A lone tryptophan stands at one end of a largely helical site on the conjugal transfer protein TraJ from Betaproteobacteria. The starting design, a 78-residue minibinder, lays two helices along this site and surrounds the tryptophan with nonpolar side chains. All structures and binding outcomes here are computed, not measured.

Target sequence: MATRSESRQKTELIQVRCTPEEKAALKARAAAFGISVGALCRETIFSTQPKSKTDQTAIQELANTRADLGRLGGLFKGWLAGSFERGKPGEKSQIEIRRLLDDIELAEAKVIASVKKLTGTP

Starting binder sequence: SEEELMAQILNTLESIFKHLVLAINSDDDKENRERAFEILDLVEDAAKGFKELVKKFGGDTEDVKELLKKFEEVKKQR

Modelled complex:
Amino acid sequence: MATRSESRQKTELIQVRCTPEEKAALKARAAAFGISVGALCRETIFSTQPKSKTDQTAIQELANTRADLGRLGGLFKGWLAGSFERGKPGEKSQIEIRRLLDDIELAEAKVIASVKKLTGTP
Amino acid sequence: SEEELMAQILNTLESIFKHLVLAINSDDDKENRERAFEILDLVEDAAKGFKELVKKFGGDTEDVKELLKKFEEVKKQR
């Protein structure tokens, strides 16, 4: 319970282990705002919410999507390499397959970016 | 075989579609959902291109057409 003299209302302490680098970064960030480390933590922690269960499900499904896009790319690369009984695809088909590969790689990049956004990774 | 490869590509496209739809339906955030729909658009374009390749190689396009119908249905949620 807070003492009577300073009206200490924050009587509980939650401890979080951190590296020396994390502590230094937190101190520097707080100093940049001109506030204490405690005030910074309070402003950020109590004003934000952790990612919801629905966000975590979406992240998991997008990770599965990325894995499948990688597999799809491999299948098209195998097609280009001519690992079929009939040999390599004709030149016109190779151009079409390469175009699809570009689209797949773009889709994979967008999945990676979306996952980073959902996980809060800068 | 070429026919086996085309079947594997189709199965993979169907799996991608399933996971994207689950991601879209698991998130209430409009921005996140729109990003997933943009990815779905790219996959749909690849599926359309794959359909034309299957046709060129004399394969049956009915299963790819059925998948493309599912893309159209999901896009109605957009």

Each step changes the binder and is compared with the parent, the best design so far.

## Step 1: L22K + A46I

Leu22, in the binder's first helix, rests against target Glu61, while Ala46, in the second, just grazes target Leu100. With L22K + A46I, binding is expected to increase, and this variant becomes the parent.

Lys22 stays against Glu61, and Ile46 reaches target Asp103 and Ile104, although binder Ser26 loses its packing against target Ala58. Better filling at 46 or a complementary charge at 22 could explain the gain.

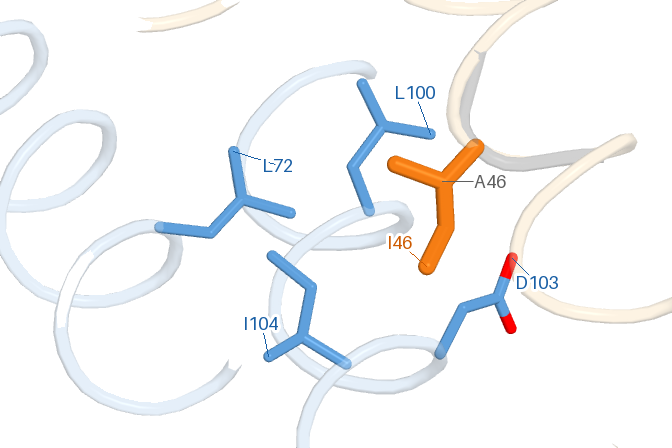
A46I, with the old side chain in gray, the new in orange, and target Leu72, Leu100, Asp103 and Ile104 in blue. Throughout, dashed lines are the polar contacts of just the one model drawn; the text counts only contacts that most of the models share.

## Step 2: G49Y

Gly49, in the binder's second helix, lies at the edge of contact with target Leu100. In silico, G49Y should lower affinity sharply. No reliable bound arrangement emerges, perhaps because a tyrosine ring cannot fit where the helix passes so near the target.

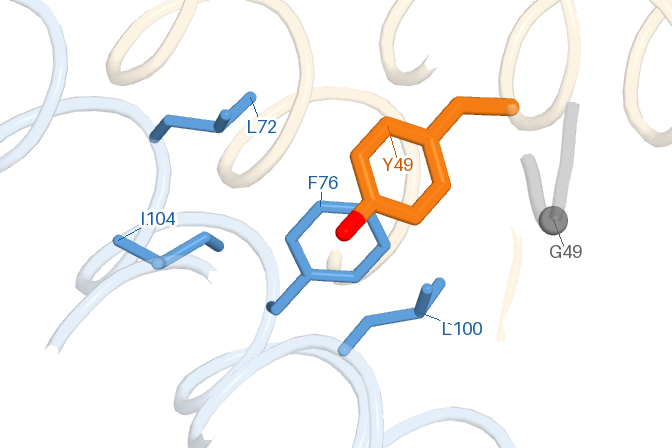
G49Y, laid onto the parent's pose, with target Leu72, Phe76, Leu100 and Ile104.

## Step 3: H19L

His19, in the binder's first helix, hydrogen-bonds to target Glu61 and leans on target Asn64. The model suggests that H19L leaves affinity far lower than before, and it cannot place the variant with confidence. A branched, purely nonpolar side chain probably suits this polar patch poorly.

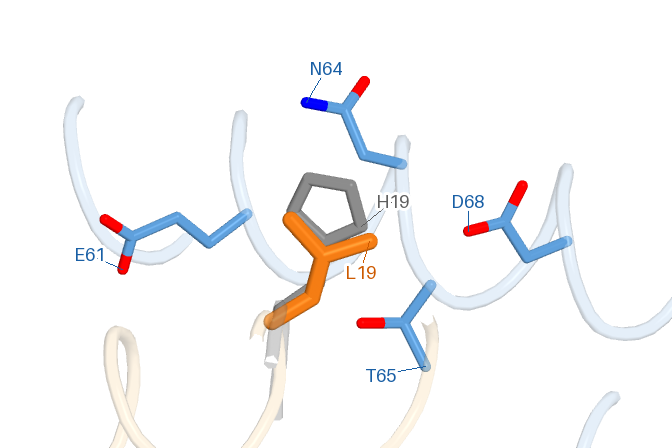
H19L beside target Glu61, Asn64, Thr65 and Asp68.

## Step 4: H19S + I39L

This step replaces binder His19, the partner of target Glu61, along with Ile39, which meets target Lys110 and Val111 from the second helix. Binding is expected to fall steeply relative to the parent.

There is no dependable complex to inspect. Serine may be too short to stand in for histidine, or leucine may fit differently from isoleucine; the two effects cannot be separated.

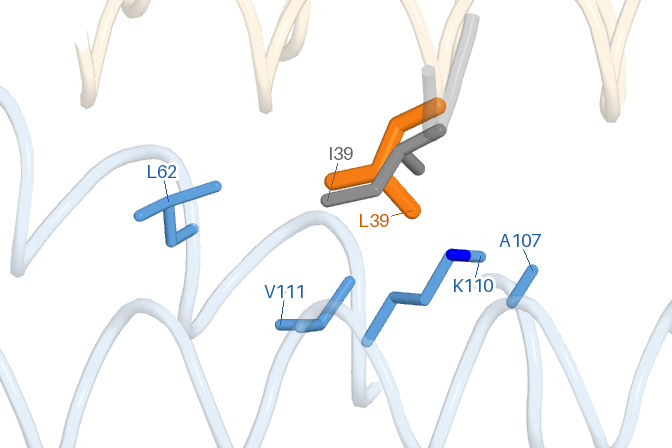
I39L among target Leu62, Ala107, Lys110 and Val111.

## Step 5: I9V + R35Y

Binder Ile9, in the first helix, nestles among target Leu72, Leu75, Phe76 and Trp79, and Arg35, in the second, lies against target Lys117. By computation, I9V + R35Y should greatly reduce affinity.

The binding geometry becomes uncertain. Valine removes a carbon from a hydrophobic cluster and could leave a gap, though the tyrosine may also be responsible.

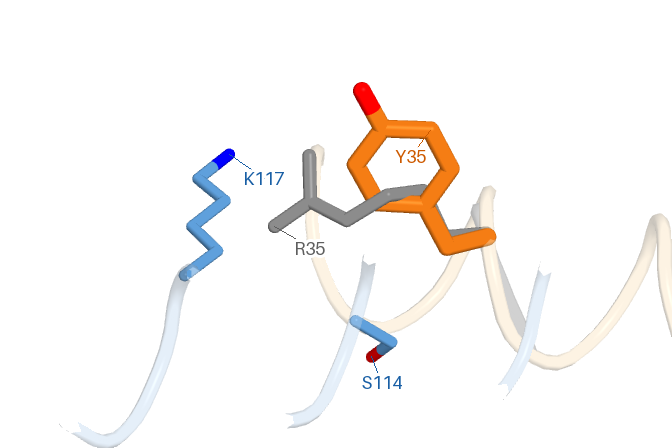
R35Y near target Ser114 and Lys117.

## Step 6: Q8R + L42I

Gln8, in the binder's first helix, touches target Leu75, while Leu42, in the second, sits against target Leu106, Ala107 and Lys110. The model puts affinity for this pair far below the parent's.

It offers no trustworthy contacts to explain why. Isoleucine branches closer to the backbone than leucine and may pack less well, but the added charge at 8 is also a candidate.

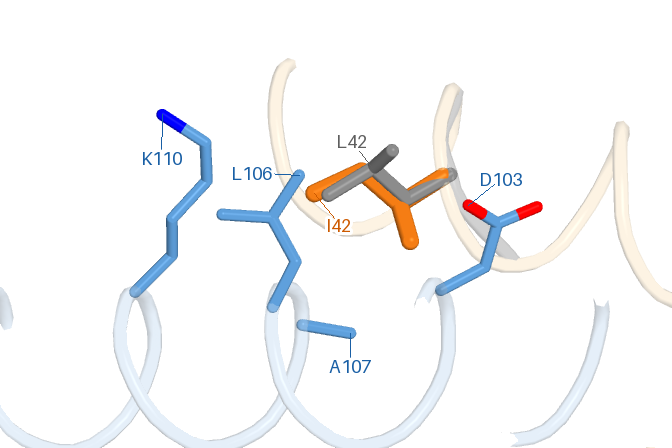
L42I, superimposed on the parent's pose, with target Asp103, Leu106, Ala107 and Lys110.

## Step 7: S26H

At the end of the binder's first helix, Ser26 touches target Thr57 and hydrogen-bonds to the backbone of target Ala58. With S26H, binding is expected to decrease greatly.

His26 keeps the Thr57 contact but loses the hydrogen bond. A small hydroxyl can probably approach the target backbone in a way that a ring cannot.

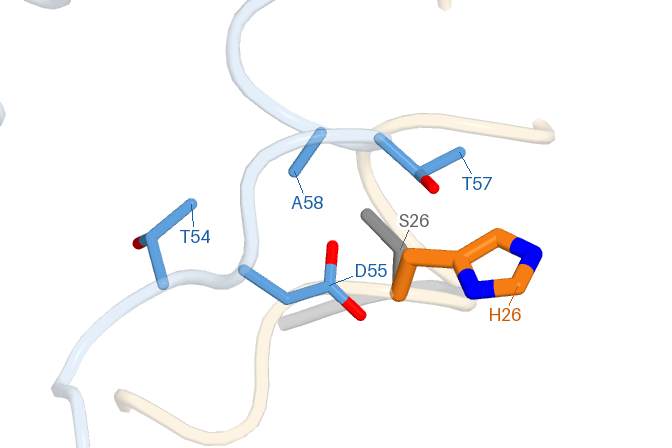
S26H alongside target Thr54, Asp55, Thr57 and Ala58.

## Step 8: H19T + R35D

In the parent, His19 engages target Glu61 and Asn64, and Arg35 lies against target Lys117. In silico, H19T + R35D should lower affinity.

Yet the new contacts look attractive. Thr19 hydrogen-bonds to target Thr65, binder Asp35 and Glu31 form salt bridges with target Lys117, and binder Ser26 again packs against target Ala58. One reading is that these gains do not repay the loss of the histidine ring.

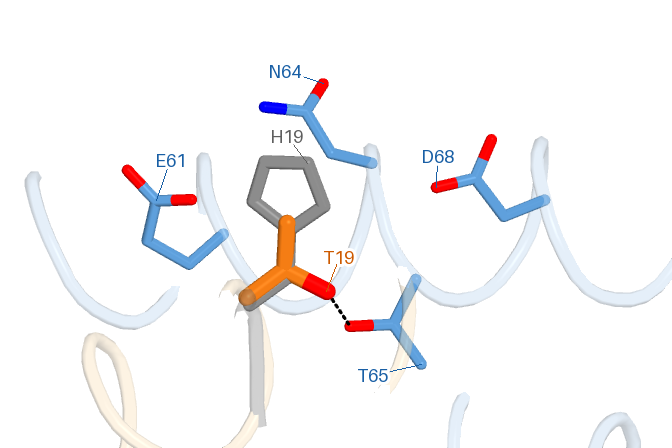
H19T with target Glu61, Asn64, Thr65 and Asp68.

## Step 9: L20V + N32D

Binder Leu20, in the first helix, contacts target Thr65, and Asn32, early in the second, contacts target Leu118. The model suggests that L20V + N32D leaves affinity much lower.

The variant has no well-defined placement. Valine may fall short of Thr65, and aspartate may put a charge uncomfortably near a nonpolar side chain.

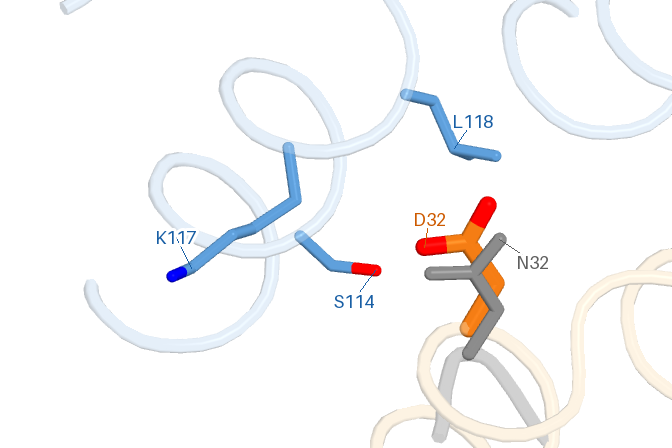
N32D, overlaid on the parent's pose, with target Ser114, Lys117 and Leu118.

## Step 10: I9W + L20W

Tryptophan replaces both binder Ile9, in the cluster around target Phe76 and Trp79, and binder Leu20, next to target Thr65. Binding is expected to drop far below that of the parent.

No convincing complex is found. Both positions already pack against the target, so either bulky ring could hold the helices apart.

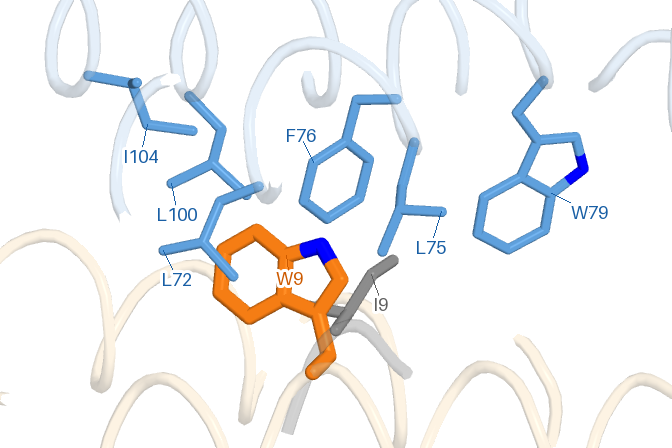
I9W amid target Leu72, Leu75, Phe76, Trp79, Leu100 and Ile104.

## Step 11: L20F

Here binder Leu20, the neighbor of target Thr65, changes alone. According to the calculation, L20F should lower affinity severely.

The bound geometry is again unresolved. Together with the valine and tryptophan variants, this suggests that position 20 needs the size and shape of leucine, and that hydrophobicity alone is not enough.

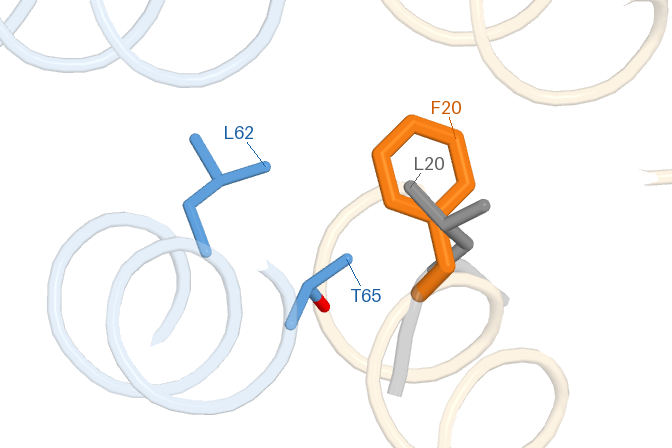
L20F next to target Leu62 and Thr65.

## Step 12: E2L

Near the start of the binder's first helix, Glu2 only brushes target Trp79 and Arg86. The model suggests that E2L leaves affinity far higher than before, and the change is carried forward.

Leu2 settles against target Trp79 and Phe84. The likely reason for the gain is that leucine covers aromatic surface that a carboxylate matches poorly, extending the hydrophobic cluster.

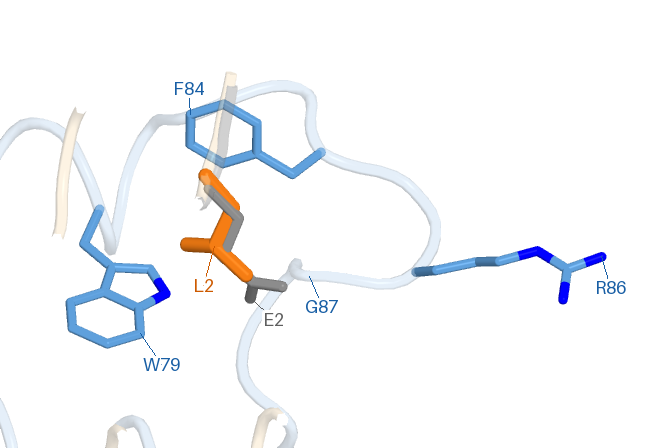
E2L beside target Trp79, Phe84, Arg86 and Gly87.

## Step 13: T12K + N32L

Thr12, midway along the binder's first helix, fits against target Asp68, Arg71 and Leu72, while binder Asn32 touches target Leu118. With T12K + N32L, a large decrease in binding is expected.

The model cannot settle on a docked arrangement. A long lysine may be crowded or repelled by Arg71, despite the nearby Asp68, and losing the asparagine may also matter.

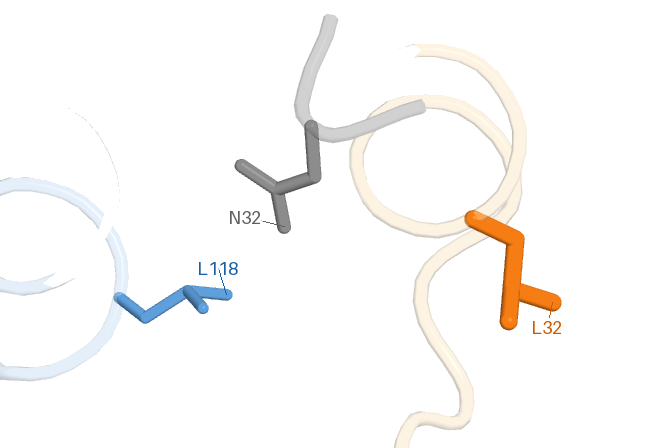
N32L, placed on the parent's pose, with target Leu118.

## Step 14: D27L + A36V

Asp27, in the loop between the binder's first two helices, sits near the like charge of target Asp55. Ala36, in the second helix, has no steady contact with the target. In silico, D27L + A36V should raise affinity, and both changes join the parent.

Leu27 now meets target Ala58 and Leu118, and Val36 reaches target Leu62. Nearby, binder Ala23 gains contact with target Ala58, and binder Ser26 rests on target Thr54 and hydrogen-bonds to its backbone. Relief of repulsion and added nonpolar packing may both contribute.

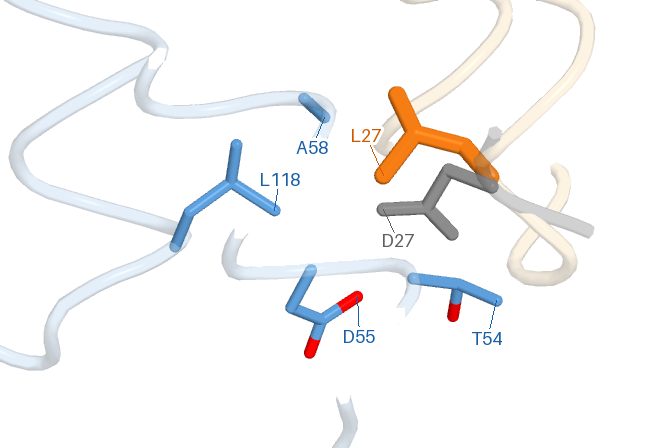
D27L among target Thr54, Asp55, Ala58 and Leu118.

## Step 15: K22E + D45E

Binder Lys22 lies against target Glu61, and Asp45, in the second helix, skims target Leu100 and Asp103. The model suggests that K22E + D45E leaves affinity about where it was, so the parent stays.

Both new residues keep the old contacts. Since even a charge reversal is tolerated, charge at 22 probably matters little, which hints that Ile46 contributes more to step 1.

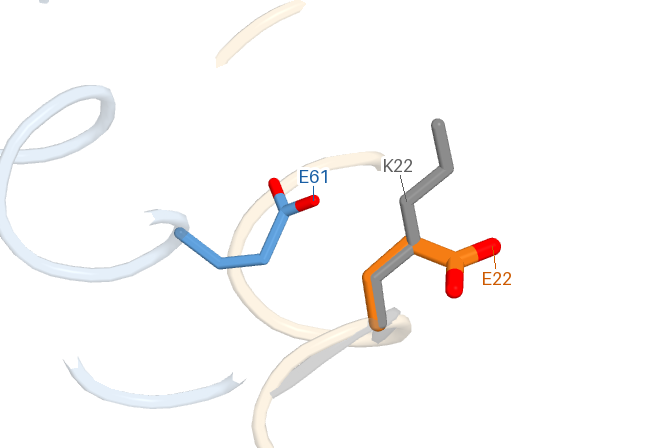
K22E facing target Glu61.

## Step 16: H19Y + I46M

Binder His19 hydrogen-bonds to target Glu61 and touches target Asn64, while binder Ile46 contacts target Asp103 and Ile104. With H19Y + I46M, binding is expected to stay roughly level, and the parent is retained.

Tyr19 lies against Glu61 and Asn64 without the hydrogen bond, and Met46 extends its contacts to target Leu69 and Leu100. Binder Leu2 gains contact with target Arg86 and binder Lys56 forms a salt bridge with target Glu96, but binder Ser15 loses its hydrogen bond to target Asp68. A flat ring with a polar edge may suffice at 19, or the methionine may offset a loss there.

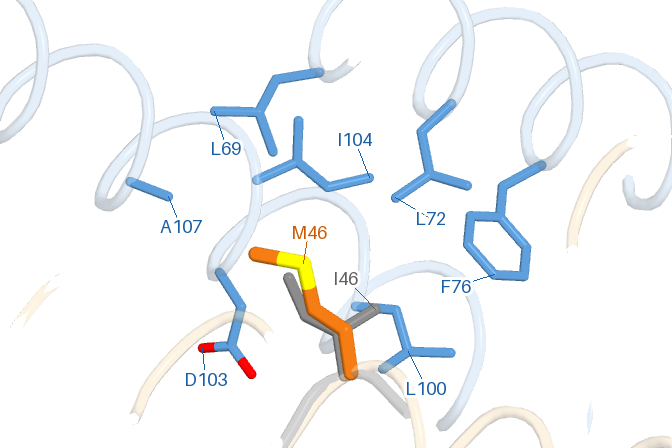
I46M among target Leu69, Leu72, Phe76, Leu100, Asp103, Ile104 and Ala107.

## The resulting design

The best design overall carries E2L + L22K + D27L + A36V + A46I. It is predicted to bind far better than the start, with a confidently modelled interface.

Final binder sequence: SLEELMAQILNTLESIFKHLVKAINSLDDKENRERVFEILDLVEDIAKGFKELVKKFGGDTEDVKELLKKFEEVKKQR

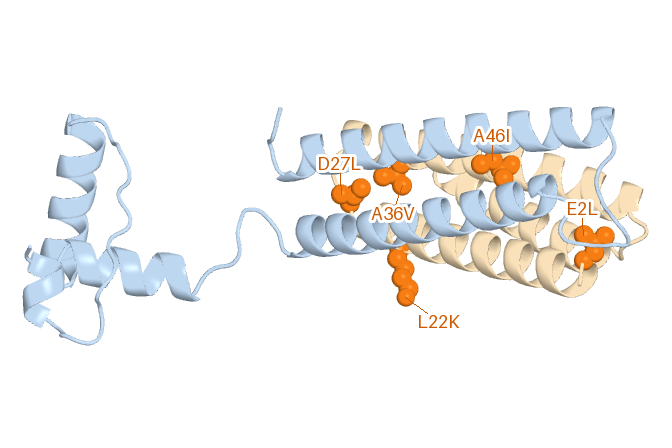
The whole final complex, with the target in pale blue, the binder in pale orange and the side chains that differ from the start as orange spheres.

## What TraJ wants from a binder

The predictions favor nonpolar cover around target Trp79, supplied by binder Leu2, Leu5, Met6, Ile9, Phe50, Leu53 and Phe57, with Leu2 the clearest single gain. Along the middle of the site, they favor keeping binder Thr12, Leu20, Ile39 and Leu42, although only Leu20 is tested alone, and a medium-sized hydrophobic residue such as isoleucine or methionine at 46. At the far end, binder Leu27 and Val36 together suit target Ala58, Leu62 and Leu118.

At the polar contacts, the predictions favor histidine, or possibly tyrosine, at binder position 19 and a small serine at 26, while position 22 appears to accept either charge. They argue against bulky rings at 20, 26 and 49, against leucine at 19 and, less certainly, against small residues at 19, resizing Ile9 or placing an acid beside target Asp55. Added salt bridges are no guarantee of better predicted binding.